A binder to this site on a PIN domain-containing protein from Geobacteraceae had to cover a largely helical surface where nonpolar side chains lie among charged ones. Burying the nonpolar groups is generally favorable, but any charge stripped of water along the way needs a polar partner. All structures and changes in binding described here were computed, and none was measured experimentally.

Target sequence: MKLWLLDADVIIKLLEIDVFDKLVDMHDLHVASTVVFEVKHYKRDGRKILVDFRAQYIDSGRVTETFATADEMQEVLKRLPPLRRQSIHAGETESLAVLVRQEELTICTFDSAAIKTLPFLDVTERAVSAERLLRTSGLTLSPGYKLDPRLSEEYFKSNIEQGLREFVYSHSG

Starting nanobody (VHH): QVQLVESGGGLVQPGRSLRLSCAASGYNISSSLVAWYRQAPGKQRELVASILSSGLSAYADSVKGRFTISRDNGKNTVYLQMNSLKPEDTAVYYCNVAIGDYWGQGTQVTVSS

Both chains are numbered sequentially, without an antibody numbering scheme. In the starting model, the binder's framework residue Leu47 lay against target Phe167, Val168 and His171 and shared a backbone hydrogen bond with His171, while binder Glu46 met target Ser172. CDR2 supplied the other main contacts, through Leu52, Ser53, Leu56 and Ala58. A script chose the replacements, and each step was compared with the baseline, the best design up to that point.

The first step, S53I+Y59A in CDR2, ranked far lower than the starting design. Binder Ser53 had hydrogen-bonded to target Glu125 through both backbone and side chain, whereas Tyr59 only grazed target Val168. Isoleucine has no hydroxyl and alanine removes an aromatic ring, but the variant could not be placed reliably, and neither replacement could be blamed alone.

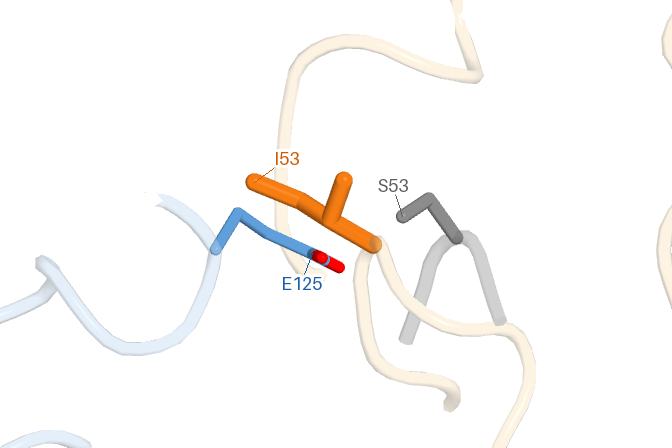
S53I (old side chain gray, new orange) is overlaid on the earlier pose near target Glu125 (blue). Throughout, dashed lines are the polar contacts of just the one model drawn; a bond that most other predictions lack is treated as absent in the text.

With L52E, predicted affinity fell sharply. The binder's leucine had nestled against target Thr124, Glu125 and Leu164, and no dependable pose emerged with glutamate. A carboxylate there would probably be partly buried and repelled by Glu125.

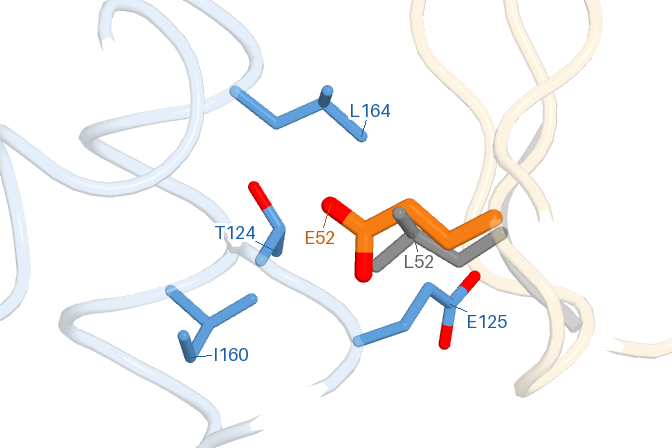
L52E is superimposed on the earlier pose among target Thr124, Glu125, Ile160 and Leu164.

I29P, in CDR1, was predicted to bind better and became the baseline. Neither residue kept a steady contact with the target, but elsewhere binder Glu46 reached target Gly173, Leu47 added a backbone hydrogen bond to Ser172, and Leu56 met Ile160. Proline restricts the backbone, so it may have acted indirectly by settling the loop.

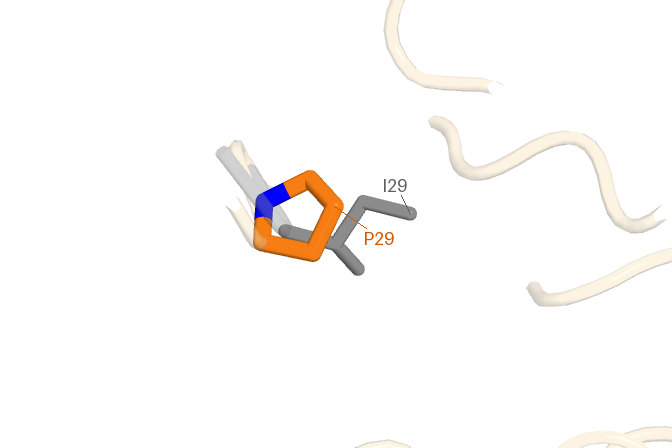
I29P is shown with no target residue near enough to draw.

L33A+L52I was expected to be a much weaker binder. Leu33, in CDR1, had only brushed target Glu125 and Leu164, while Leu52 sat firmly against both, and the variant's placement was uncertain. Alanine removes nonpolar bulk and isoleucine moves the branch toward the backbone; either could have spoiled the fit.

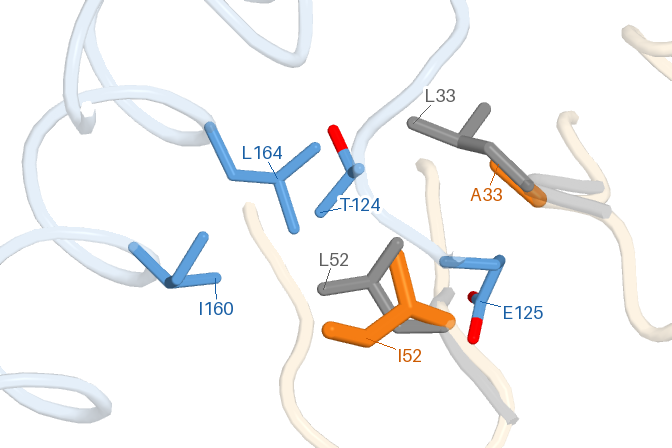
L33A+L52I appears with target Thr124, Glu125, Ile160 and Leu164.

L52R ranked far below the baseline. The leucine's contacts with target Thr124, Glu125 and Leu164 gave way to an unreliable pose. Arginine might in principle have paired with Glu125, but the poor showing of both charges suggested that this spot needed a compact nonpolar group.

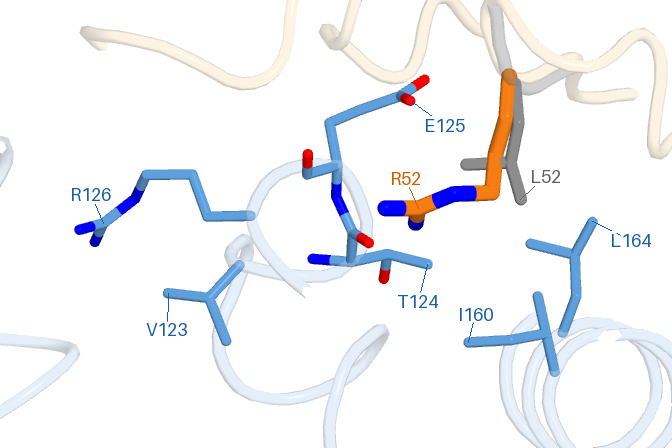
L52R is laid onto the earlier pose beside target Val123 to Arg126, Ile160 and Leu164.

The next step returned to L52E, now with Pro29 present, and predicted affinity again decreased steeply. Once more, no trustworthy arrangement replaced the leucine's packing, so the proline had evidently not offset the cost of a charge beside target Leu164 and Glu125.

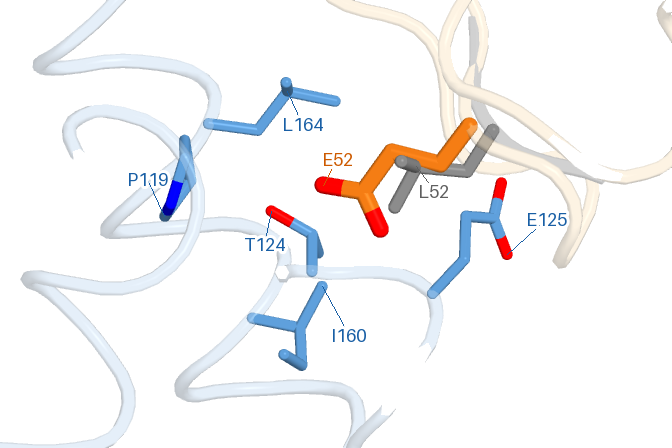
L52E is overlaid on the earlier pose with target Pro119, Thr124, Glu125, Ile160 and Leu164.

S57V, in CDR2, was predicted to bind far worse. The serine had made only glancing contact with target Leu164, and the valine variant had no well-defined pose. So light a contact did not explain the drop, though valine's branching may have disturbed the backbone between binder Leu56 and Ala58.

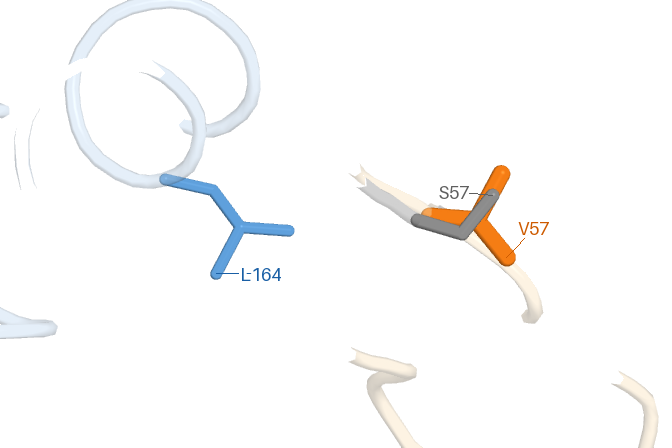
S57V is shown next to target Leu164.

Predicted affinity rose greatly with S32R, in CDR1, which was carried forward. Serine had scarcely reached target Glu125, whereas arginine lay against target Asp122 and formed a salt bridge with it. Binder Leu33 gained a backbone hydrogen bond to Asp122 and packing on Phe167, and Ile99 of CDR3 also met Asp122, although Leu47 lost its bond to Ser172. The long, positive side chain seemed to anchor CDR1 on the acidic loop and bring other residues into contact.

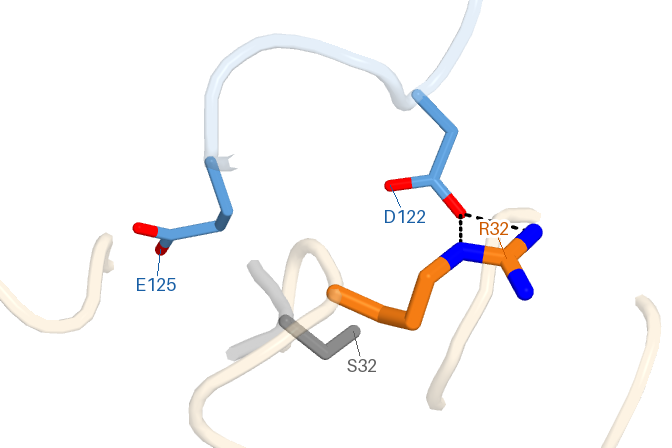
S32R is drawn with target Asp122 and Glu125.

S31T+A98G ranked higher and became the new baseline. Binder position 31 still only skimmed target Glu125, as position 98 in CDR3 did Asp122. However, binder Ile99 now rested on target Phe120, while Asp101 came close to the like charge of Asp122. Glycine may have let CDR3 shift toward the aromatic ring, but the two replacements were not tested separately.

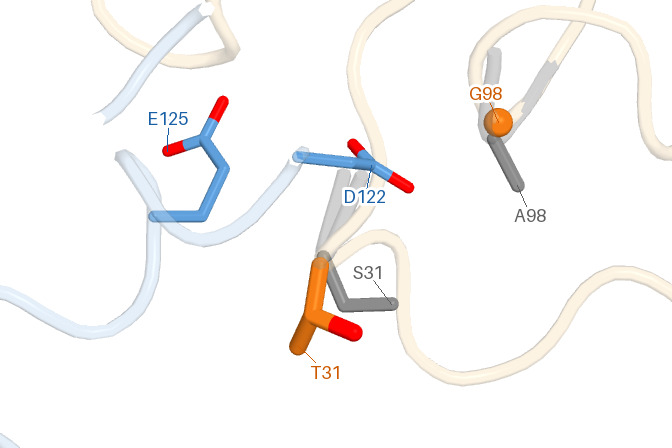
S31T+A98G is shown near target Asp122 and Glu125.

S57R left predicted affinity about the same, and the baseline stayed. Arginine, like serine, hardly touched target Leu164. Bulk alone was therefore an unlikely reason for the valine result; branching near the backbone may have mattered, or this later baseline may have been more tolerant.

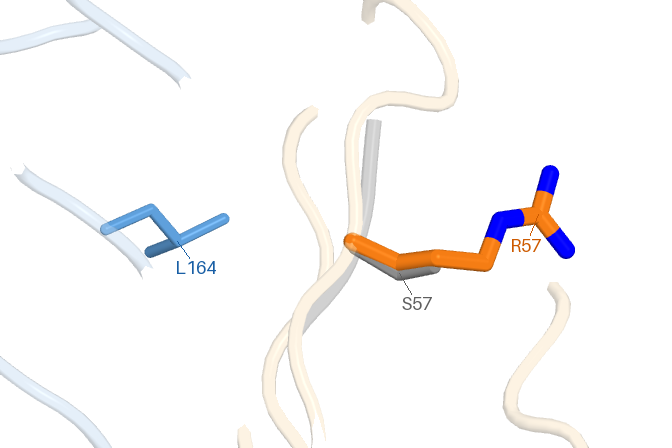
S57R appears beside target Leu164.

With R32Y, the design was expected to be a far weaker binder. The salt bridge and packing with target Asp122 disappeared, leaving the tyrosine in faint contact with Glu103, Asp122 and Glu125. A large neutral ring, even with a hydroxyl, apparently could not stand in for a positive charge among these acids.

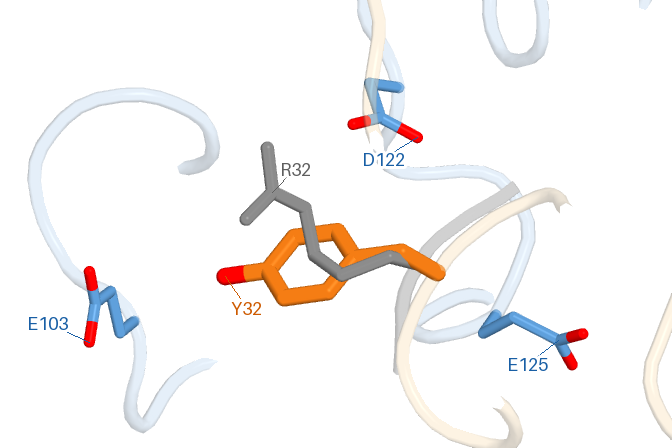
R32Y is drawn with target Glu103, Asp122 and Glu125.

T31R ranked level with the baseline and was not kept. Where threonine had grazed target Glu125, arginine hydrogen-bonded to the backbone of Glu103 and lay against Arg126. Repulsion between the two arginines may have cancelled the benefit of these contacts.

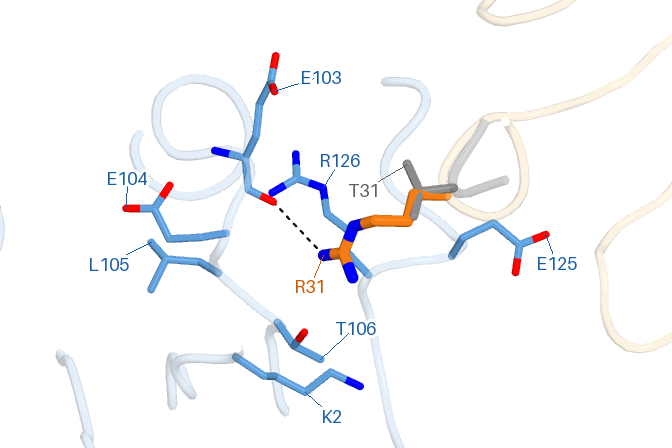
T31R is shown with nearby target residues, including Glu103, Glu125 and Arg126.

R32L was predicted to bind worse. Leucine lost the salt bridge and only brushed target Asp122 and Glu125, and binder Ile99 no longer packed against Phe120. Together with the serine and tyrosine results, this pointed to the charge pair as arginine's main contribution.

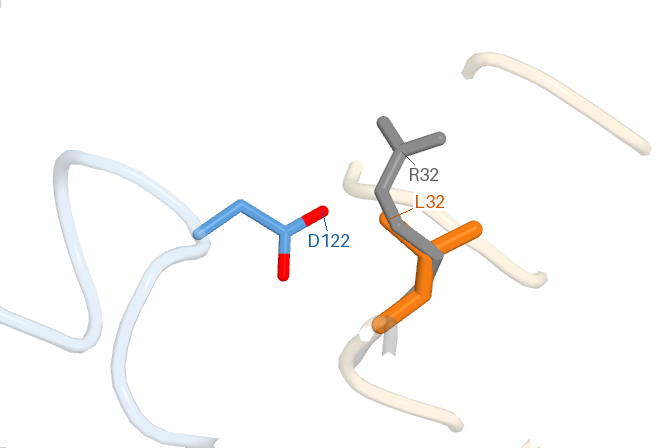
R32L appears next to target Asp122.

Predicted affinity held roughly steady with S53G, which was not adopted. Position 53 lost both hydrogen bonds to target Glu125, but binder Ser54 supplied a backbone bond and Thr31 packed against that glutamate. Binder Leu33 also reached target Pro119, and Asp101 was no longer close to Asp122. These small rearrangements plausibly made up for the loss.

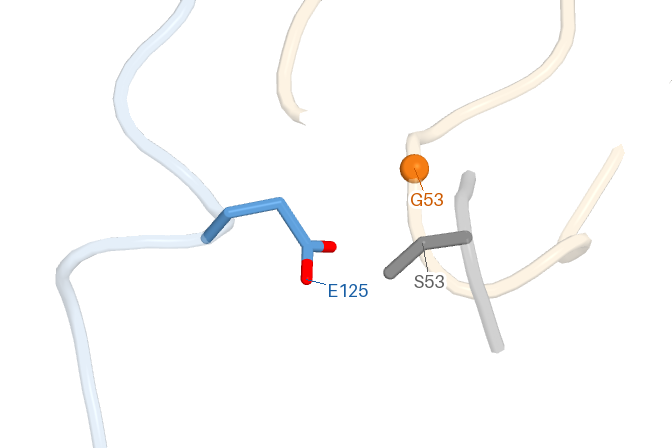
S53G is shown beside target Glu125.

L33I ranked about the same, so leucine stayed. Isoleucine preserved the backbone hydrogen bond to target Asp122 and the contact with Phe167, and added packing on Asp122. A backbone bond needs no particular side chain, and either isomer seemed able to cover the ring.

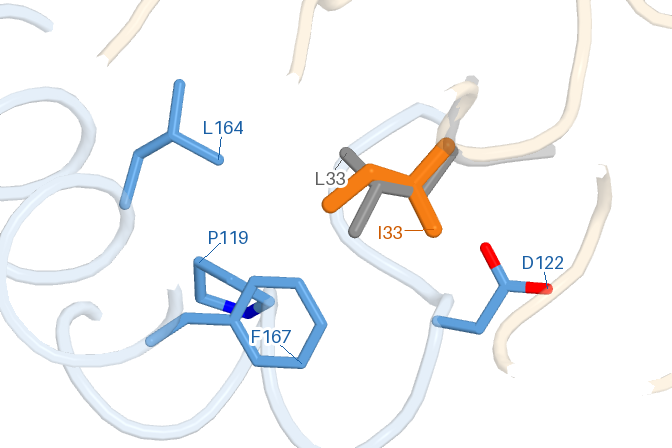
L33I is drawn among target Pro119, Asp122, Leu164 and Phe167.

Y59W made no appreciable difference to predicted affinity and was set aside. Tryptophan only skimmed target Val168, as tyrosine had, so the larger ring apparently found no more surface to cover.

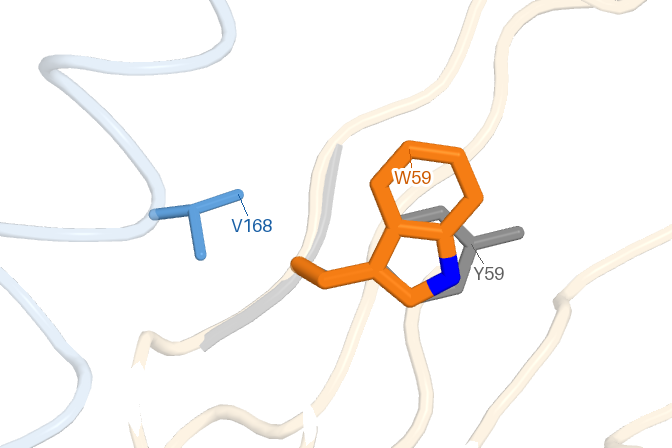
Y59W appears near target Val168.

S53L was predicted to bind about as well as the baseline, which remained in place. Leucine kept the backbone hydrogen bond to target Glu125 and lost the side-chain one. As with glycine, the hydroxyl looked dispensable in this background, so its loss need not explain the S53I+Y59A result.

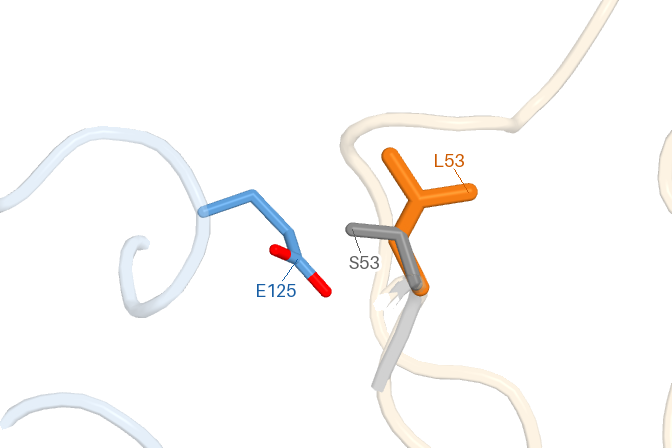
S53L is shown with target Glu125.

The best design overall carried I29P+S31T+S32R+A98G. It ranked far higher than the start, and its interface was modelled with confidence.

Final sequence: QVQLVESGGGLVQPGRSLRLSCAASGYNPSTRLVAWYRQAPGKQRELVASILSSGLSAYADSVKGRFTISRDNGKNTVYLQMNSLKPEDTAVYYCNVGIGDYWGQGTQVTVSS

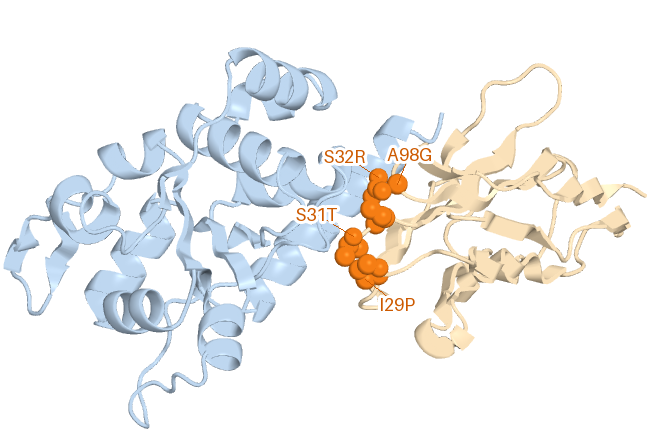
The final complex shows the target in pale blue and the binder in pale orange, with side chains that differ from the start as orange spheres.

For this target, the predictions favored a binder that paired with the acidic loop while covering the neighboring nonpolar surface. The clearest preferences were arginine at binder position 32, bridging to target Asp122, and leucine at 52, against target Thr124, Glu125 and Leu164. Leucine or isoleucine served at 33, beside target Phe167, and position 53 accepted varied side chains as long as the CDR2 backbone still bonded to Glu125. Binder Leu47, Leu56, Ala58 and Ile99 supplied further nonpolar packing along the target's helices, though they were never varied. Pro29 and the Thr31 and Gly98 pair were also favored, probably for indirect reasons. The predictions argued against either charge at 52, the neutral residues tried at 32, valine at 57, and the combinations S53I+Y59A and L33A+L52I, while larger side chains at the rim (arginine at 31 or 57, tryptophan at 59) brought no expected gain.